The target is a resolvase/invertase-type recombinase catalytic domain-containing protein from Eubacteriales.

Target sequence: MDKKNMKVAVYFRTATVPIEQKVWLYASSKSSEQAEWRDLSVEAMKHTAQQNGLVVAGVSTDSSRQLPPMERPGVQEMLAAVHEGRVGAVMMPSLRHLSRELGAILPVLAEFLKQKVHVRAKDASALSLPLFPKPPSKGKGGGAR

Starting antibody Fv: VH: QVQLQESGPGLVKPSETLSLTCTVSGFSVSDDEWHWVRQAPGKGLEWLGVIPVMEVTKYNTPFTSRLTISVDTSKNQFSLKLSSVTAADTAVYYCARDDGYVIDHWGQGTLVTVSS VL: EIVLTQSPDFQSVTPKEKVTITCRASQSVDNHLHWYQQKPDQSPKLLIKHATTLQSGIPSRFSGSGSGTDFTLTINSLEAEDAATYYCQQDDSFPETFGQGTKLEIK

Modelled complex:
């Protein structure tokens, strides 16, 4: 097996995926004792992304909701990917993984809007957020537009 | 404006399955975490389990073999089934909403009596 | 499983007095401890969340303190309507658990 060819193929294929099909996954848990349960949500979101023809560009998590969302390492990692133009969408189980309070969610959403990144979360439509169009079923994300 | 309402038979025979439904209004059942808690007459509160739509359901250890919690998103409901009931399962059953931080809304509860 | 032990189990109290109820966890739950009030024939009602935060709509005579393993619910100047059973609850670890309850009656 030629390892150089495998690395080049993986990197090149990732670089050619349309940005609109790249998604970042985020989840949090109430406590570090519930991290395994949270990680099952991440696995469910990976499955959902695959079923919708999305390529998971990255995953970040937080093991506590104590900090305001903008101060959490997992949110900061997601926002870095957004700012660097590495994703066209973010996915989380619900916006409650950021905060119960709209005032704490809005700064995060504002960063998504600035970068034209779509949000997929179960309660996002209640806030009239721009949802990314669902990609075609069985989409063969090949990089070409 | 949030309302949770338990429904189901108030009397169940021993060895049969207790089946309850919680109807949710004011929220989508898809957006939050949903608990079942029970209270035997004159006793304290006992947590049974929680289901979020995209995560694996958690059950209290004594109930893992008998308890199923499920969601019907089309009806905005979640349900409890407890098999092989005995008189020890006689209780008021509450459904409850967890906003991802704390249980902050409870249904009014429904008494289920297990008797011949 | 985390055991929550409340003290006292029962207390008969004169109106206007200060009431203190304690909850001790068998291991740390950080601030993942909540207090509920349950009046006779009613469902539980959230009073205090995350050990110290008063829930919206709850009178300011209720307060909570503590972290880790030792927690206290305080009612300053008890009212007749506060006759109820009080429960602590932890959601730090599965399974979630409740304390055994503290029943307050008015003398």
């Amino acid at each position: 097996m030629d390892k150089k060819n495998m690395k080049v193929a993986v990197y090149f294929r990732t670089a050619t995926v349309p940005i609109e099909q790249k998604v970042w996954l985020y989840a949090s848990s109430k406590s570090s004792e519930q991290a395994e349960w949270r990680d099952l949500s991440v696995e469910a979101m990976k499955h959902t992304a695959q079923q919708n023809g999305l390529v998971v560009a990255g995953v970040s998590t937080d093991s506590s909701r104590q900090l305001p969302p903008m101060e959490r390492p997992g949110v900061q990692e997601m926002l870095a990917a957004v700012h660097e133009g590495r994703v066209g969408a973010v996915m989380m189980p619900s916006l409650r993984h950021l905060s119960r309070e709209l005032g704490a969610i809005l700064p995060v959403l504002a960063e998504f809007l600035k970068q034209k990144v779509h949000v997929r979360a179960k309660d996002a439509s209640a806030l009239s957020l721009p949802l990314f169009p669902k990609p075609p079923s069985k989409g063969k994300g090949g990089g070409a537009r | 404006q949030v309302q949770l309402q338990e429904s189901g038979p108030g009397l169940v025979k021993p060895s049969e399955t207790l089946s309850l439904t919680c109807t949710v209004s004011g929220f989508s059942v898809s957006d939050d975490e949903w608990h079942w808690v029970r209270q035997a007459p004159g006793k304290g509160l006992e947590w049974l389990g929680v289901i979020p739509v995209m995560e694996v359901t958690k059950y209290n250890t004594p109930f893992t073999s008998r308890l199923t919690i499920s969601v019907d998103t089309s009806k905005n409901q979640f349900s409890l089934k407890l098999s092989s009931v005995t008189a020890a399962d006689t209780a008021v059953y509450y459904c409850a909403r967890d906003d991802g931080y704390v249980i902050d809304h409870w249904g009014q509860g429904t008494l289920v009596t297990v008797s011949s | 499983e985390i055991v929550l032990t409340q003290s006292p189990d029962f207390q008969s109290v004169t109106p206007k007095e200060k009431v203190t109820i304690t909850c001790r966890a068998s291991q740390s739950v950080d601030n993942h401890l909540h207090w509920y009030q349950q009046k006779p024939d009613q469902s539980p009602k959230l009073l205090i969340k995350h050990a110290t935060t008063l829930q919206s709509g709850i009178p300011s005579r209720f307060s909570g303190s503590g972290s880790g393993t030792d927690f206290t619910l305080t009612i300053n100047s008890l009212e007749a309507e506060d006759a109820a059973t009080y429960y602590c609850q932890q959601d730090d670890s599965f399974p979630e658990t409740f304390g055994q309850g503290t029943k307050l009656e008015i003398k």

Every structure and every effect on binding described here comes from computation, not from experiment.

The first design combines H:E55D and H:D104K (H: and L: mark the binder's heavy and light chains, each numbered sequentially; target residues have no prefix). H:E55, in CDR-H2, lies against W37 and hydrogen-bonds to S41, while H:D104, in CDR-H3, forms a salt bridge with R100. Put simply, the pair is predicted to make the binder stick less tightly. Neither new residue keeps a steady target contact. The shorter aspartate probably cannot reach S41, and lysine carries the same charge as R100, so either could be responsible. The starting antibody remains the working design.

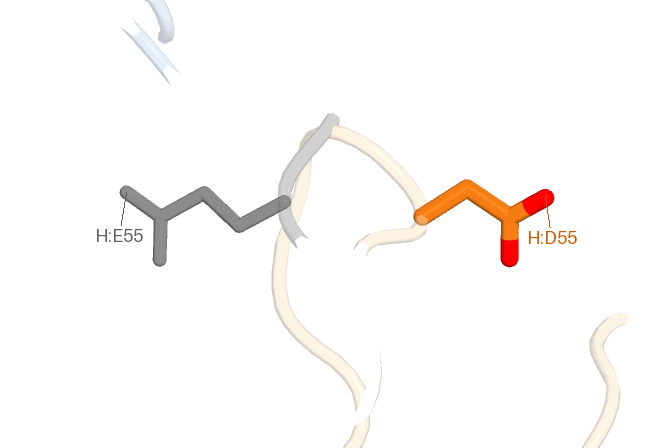
H:E55D, with the old binder overlaid on the new pose, the old side chain gray and the new one orange; target residues, blue elsewhere, are too distant to appear. Dashes in these pictures mark polar contacts in a single prediction; only those that persist from model to model count as bonds in the text.

L:D92Y changes a CDR-L3 aspartate whose backbone hydrogen-bonds to S31. The predicted consequence for complex formation is a gain. Tyrosine keeps that bond and also rests against S31 and E33. Elsewhere, H:D31 gains a backbone hydrogen bond to R96, and H:D104 loses its salt bridge. The ring likely helps by covering more of the target loop while removing a negative charge near E33. This mutation joins the working design.

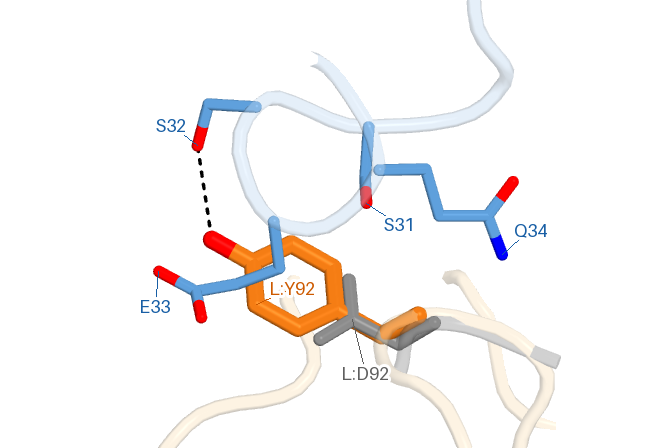
L:D92Y beside target residues S31, S32, E33 and Q34.

Next door, L:D91P replaces an aspartate that lies against K30, forms a salt bridge with it and makes a backbone hydrogen bond to Q34. This variant is expected to bind more weakly than the working design. Proline preserves the bond to Q34 but gives up K30, which suggests that the charge pairing matters. The aspartate stays.

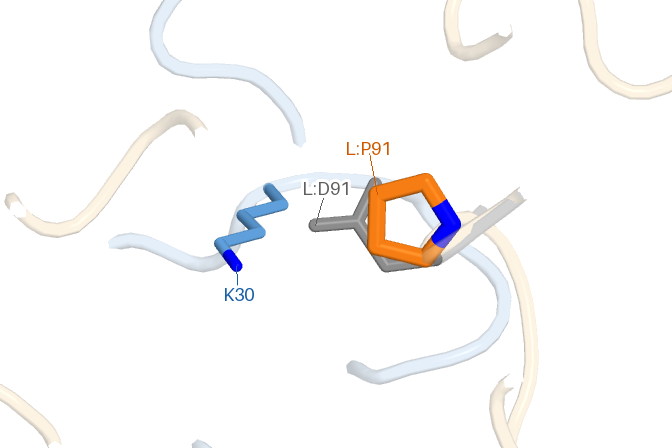
L:D91P with target residue K30.

H:V50L and H:P52L enlarge two CDR-H2 residues that both touch W37. Honestly, the double mutant looks like a wash in the prediction. Both leucines still meet W37, but the hydrogen bonds from the H:V56 backbone to W37 and from L:H50 to Q66 disappear. Extra hydrophobic bulk seems to offer no net benefit here, and neither mutation is kept.

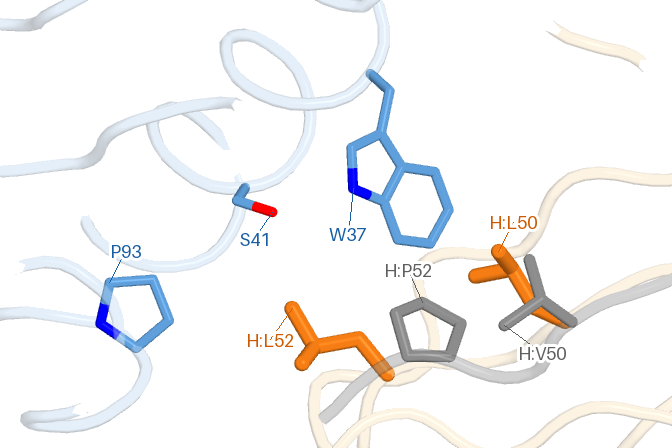
H:V50L and H:P52L near target residues W37, S41 and P93.

Another design pairs H:V53L with H:D98I. In CDR-H2, H:V53 touches K122 and makes a backbone hydrogen bond to it; in CDR-H3, H:D98 forms a salt bridge with K30. In plain terms, the modelled binder sticks far less tightly. It has no reliable placement on the target, so new contacts cannot be read. Depriving K30 of an acidic partner is a plausible cause, although the two mutations are not separated. Both are dropped.

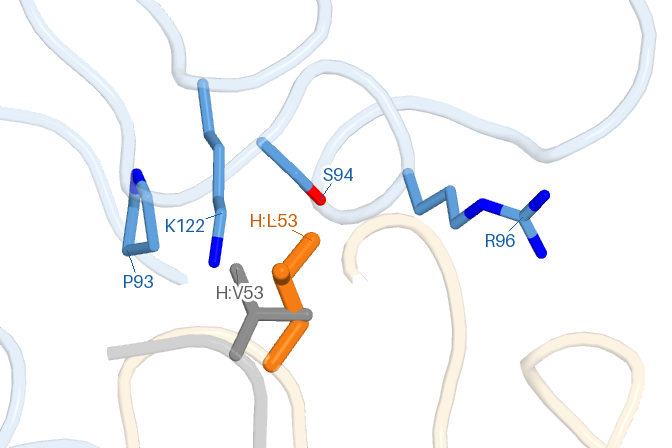
H:V53L with target residues P93, S94, R96 and K122.

L:Y92N and L:F94Y alter two CDR-L3 rings, the first resting on S31 and E33, the second on Q34 and W37. The computed effect on binding is a loss. Asparagine retains only the backbone bond to S31. The new tyrosine still meets Q34 and W37, but H:V50, H:P52 and H:V56 all lose contacts with W37. Both reduced coverage of the loop and a disturbed fit around the tryptophan may contribute. The working design is unchanged.

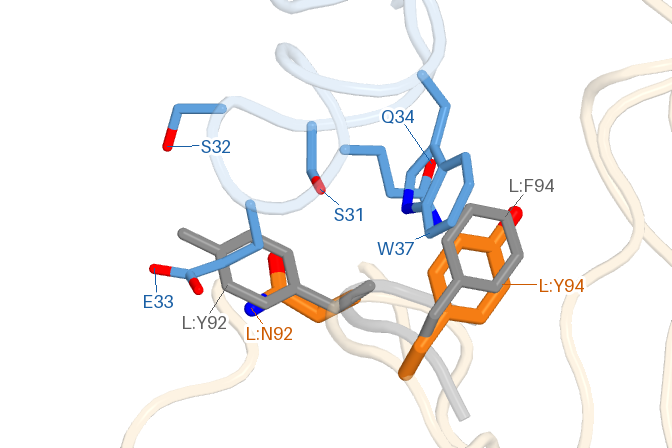
L:Y92N and L:F94Y alongside target residues S31, E33, Q34 and W37.

H:E55Y comes together with H:Y101H. The glutamate currently touches S41, while the CDR-H3 tyrosine lies against R65, S99 and R100 and hydrogen-bonds to the R96 backbone. The variant is predicted to bind far more weakly than the working design, and no dependable complex emerges. A smaller histidine may fail to replace tyrosine's broad contact with the arginines, though a bulky ring at H:55 could also interfere. Neither is carried forward.

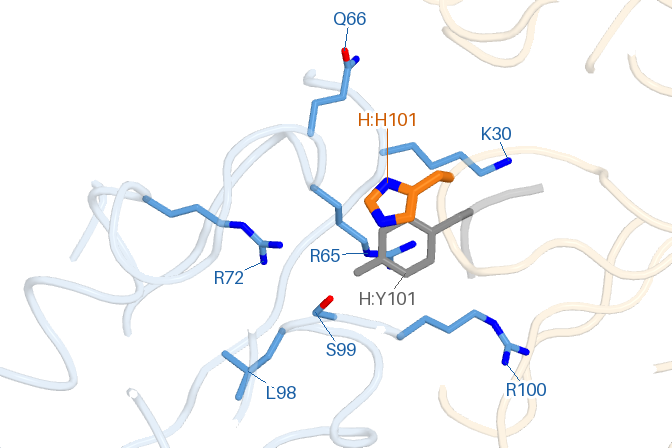
H:Y101H among target residues including R65, L98, S99 and R100.

H:D98M and L:S93F replace, respectively, an acidic partner of K30 and a small CDR-L3 residue touching E33. Frankly, this mutant looks like a large step backward in the model. Its position on the target is too uncertain to assign contacts. Methionine cannot form the salt bridge, and phenylalanine might crowd E33; either could explain the result. Both are set aside.

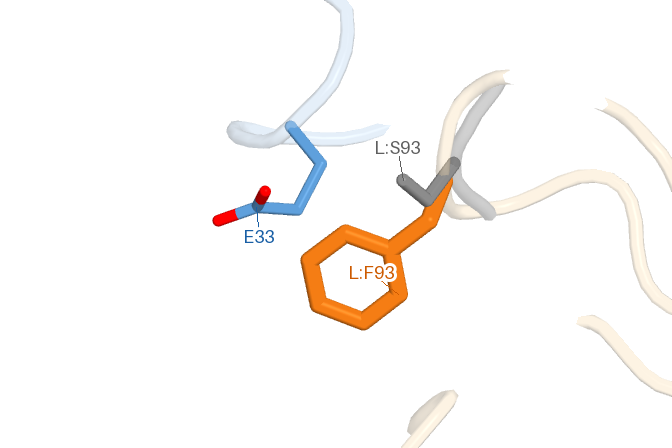
L:S93F beside target residue E33, with the variant overlaid on the earlier pose.

H:G100L adds a side chain to a CDR-H3 glycine whose backbone hydrogen-bonds to R65. Simply put, the mutation is predicted to tighten binding. Leucine keeps the bond and now nestles against R65, R96 and H97. Even a basic patch offers nonpolar surface, in the carbon stems of arginines and the face of histidine, and leucine probably fills space that glycine leaves empty. The working design now carries L:D92Y and H:G100L.

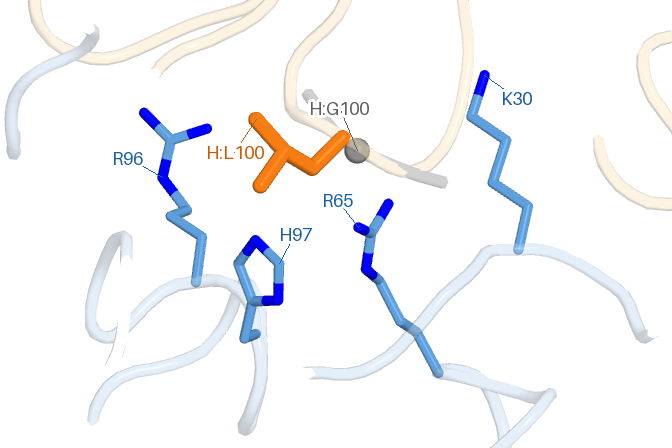
H:G100L with target residues K30, R65, R96 and H97.

L:D91E lengthens the aspartate that pairs with K30 and bonds through its backbone to Q34. The predicted consequence is a large loss of binding, with no trustworthy pose to inspect. Since glutamate retains the charge, charge alone appears insufficient. Together with the proline result, this suggests that the site needs both the charge and the short reach of aspartate, which stays.

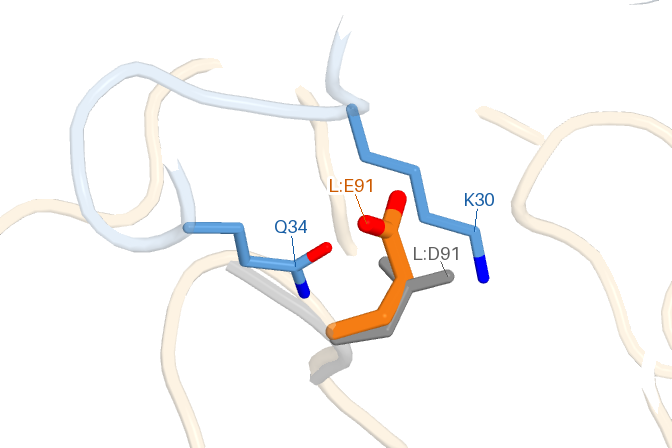
L:D91E near target residues K30 and Q34, with the variant overlaid on the earlier pose.

H:S30T changes a CDR-H1 serine with no steady target contact, and the accompanying L:F94N replaces the ring lying on Q34 and W37. This variant is expected to show weaker binding than the working design. Threonine only grazes K122, and asparagine scarcely reaches Q34 and W37. H:E33 and H:V56 also lose contacts with W37. Loss of the aromatic surface is the likelier cause, though it is not tested alone. Neither mutation is kept.

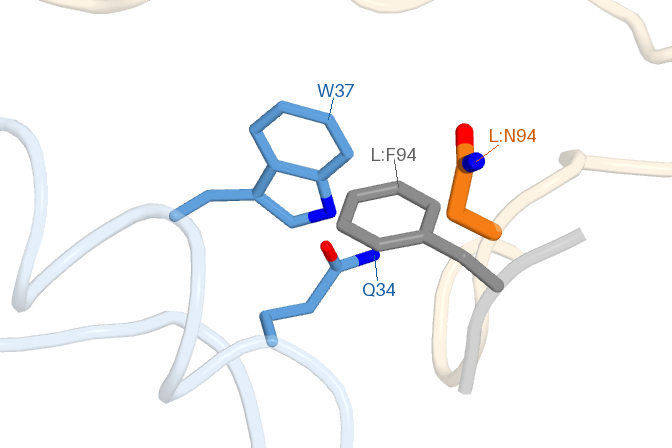
L:F94N with target residues Q34 and W37.

H:F27G removes a CDR-H1 ring that touches R96, while H:D98I again replaces the aspartate paired with K30. Candidly, the prediction makes this a major setback. No reliable complex is available to explain it. Glycine could loosen CDR-H1, but every design lacking H:D98 fares very poorly, which points toward its salt bridge without isolating it. The working design stands.

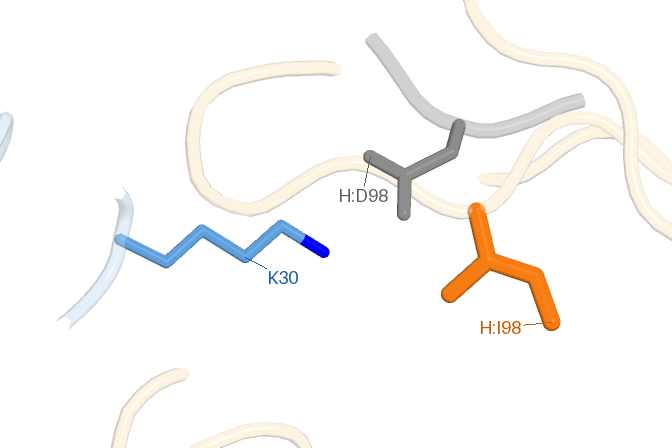
H:D98I beside target residue K30, with the variant overlaid on the earlier pose.

H:E33W puts tryptophan in place of a CDR-H1 glutamate that rests on W37. In short, the binder is computed to hold far less tightly. The new ring still touches W37, and the only contact lost is between L:H50 and Q66. These contacts do not explain so large a drop, though crowding is one possibility. The glutamate is retained.

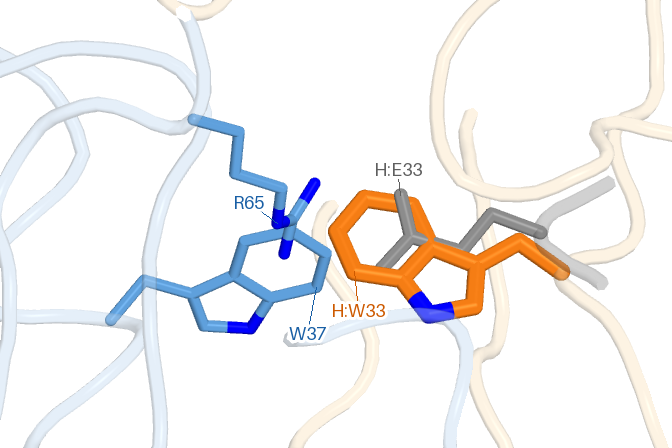
H:E33W with target residues W37 and R65.

H:D31V and H:V53Y change a CDR-H1 aspartate that brushes S94 and R96 and a CDR-H2 valine now touching P93. The modelled result for complex formation is a gain. Yet the new valine only skims S94, and the tyrosine has no steady contact, so the contacts offer no clear reason. Removing a negative charge that sits near D123 in the starting complex might help. Both mutations enter the working design.

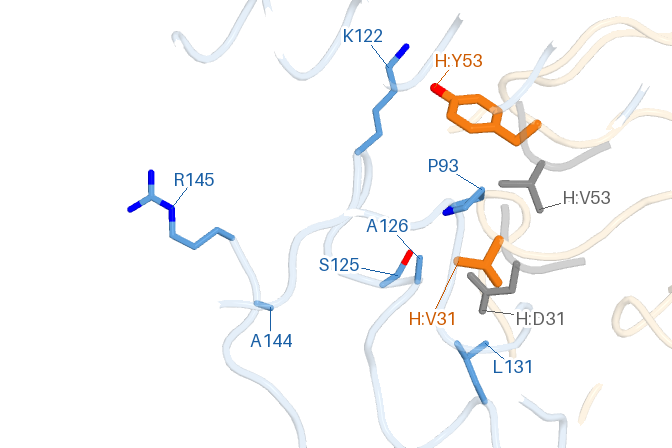
H:D31V and H:V53Y with target residues including P93, K122, S125 and A126.

H:P52D and H:Y53T replace the proline touching W37 and the newly introduced tyrosine, which has no steady partner. The variant is predicted to bind more strongly than the working design. Aspartate still lies against W37, and threonine makes a backbone hydrogen bond to K122. H:M54 reaches M45, H:T57 takes over from H:V56 in bonding to W37, and H:Y101 gains a hydrogen bond to the R100 backbone. CDR-H2 seems to settle into a better fit, though neither mutation can be credited alone. Both are kept.

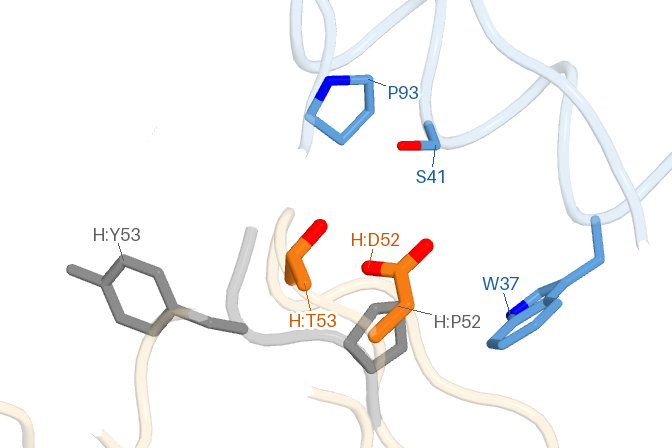
H:P52D and H:Y53T near target residues W37, S41 and P93, with the old binder overlaid on the new pose.

The best design overall carries H:D31V, H:P52D, H:V53T, H:G100L and L:D92Y. It is predicted to bind far better than the starting antibody, and its interface is modelled with confidence.

Final sequence: VH: QVQLQESGPGLVKPSETLSLTCTVSGFSVSVDEWHWVRQAPGKGLEWLGVIDTMEVTKYNTPFTSRLTISVDTSKNQFSLKLSSVTAADTAVYYCARDDLYVIDHWGQGTLVTVSS VL: EIVLTQSPDFQSVTPKEKVTITCRASQSVDNHLHWYQQKPDQSPKLLIKHATTLQSGIPSRFSGSGSGTDFTLTINSLEAEDAATYYCQQDYSFPETFGQGTKLEIK

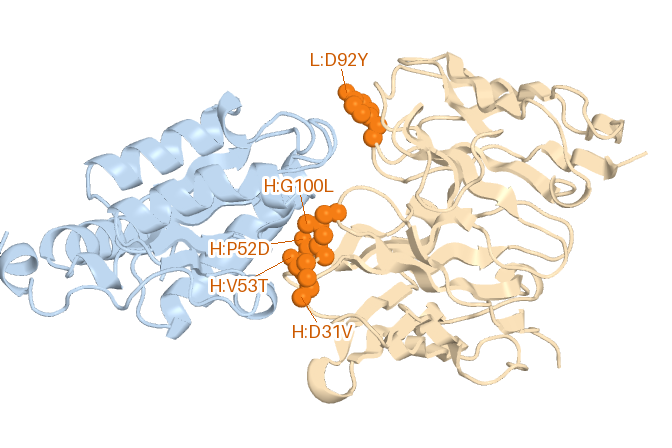
The whole final complex, with the target pale blue, the binder pale orange and side chains that differ from the start shown as orange spheres.

Against this target, the predictions favor short acidic side chains facing the basic residues: H:D98 and L:D91 at K30, supported by the untested pairings of H:D32 with R96 and H:D99 with R100. They also favor substantial packing nearby, with leucine at H:100 against R65, R96 and H97, tyrosine at H:101 among the arginines, and tyrosine at L:92 over S31 and E33.

W37 is the other center of the interface, surrounded by L:F94, H:E33, H:V50, H:D52 and H:K58. Here the predictions favor keeping phenylalanine at L:94 and pairing the small polar residues aspartate and threonine at H:52 and H:53. They argue against removing either acidic partner of K30, lengthening L:D91, or placing tryptophan at H:33. Shrinking the rings at L:92, L:94 or H:101 also looks unfavorable, although much of that evidence comes from paired mutations.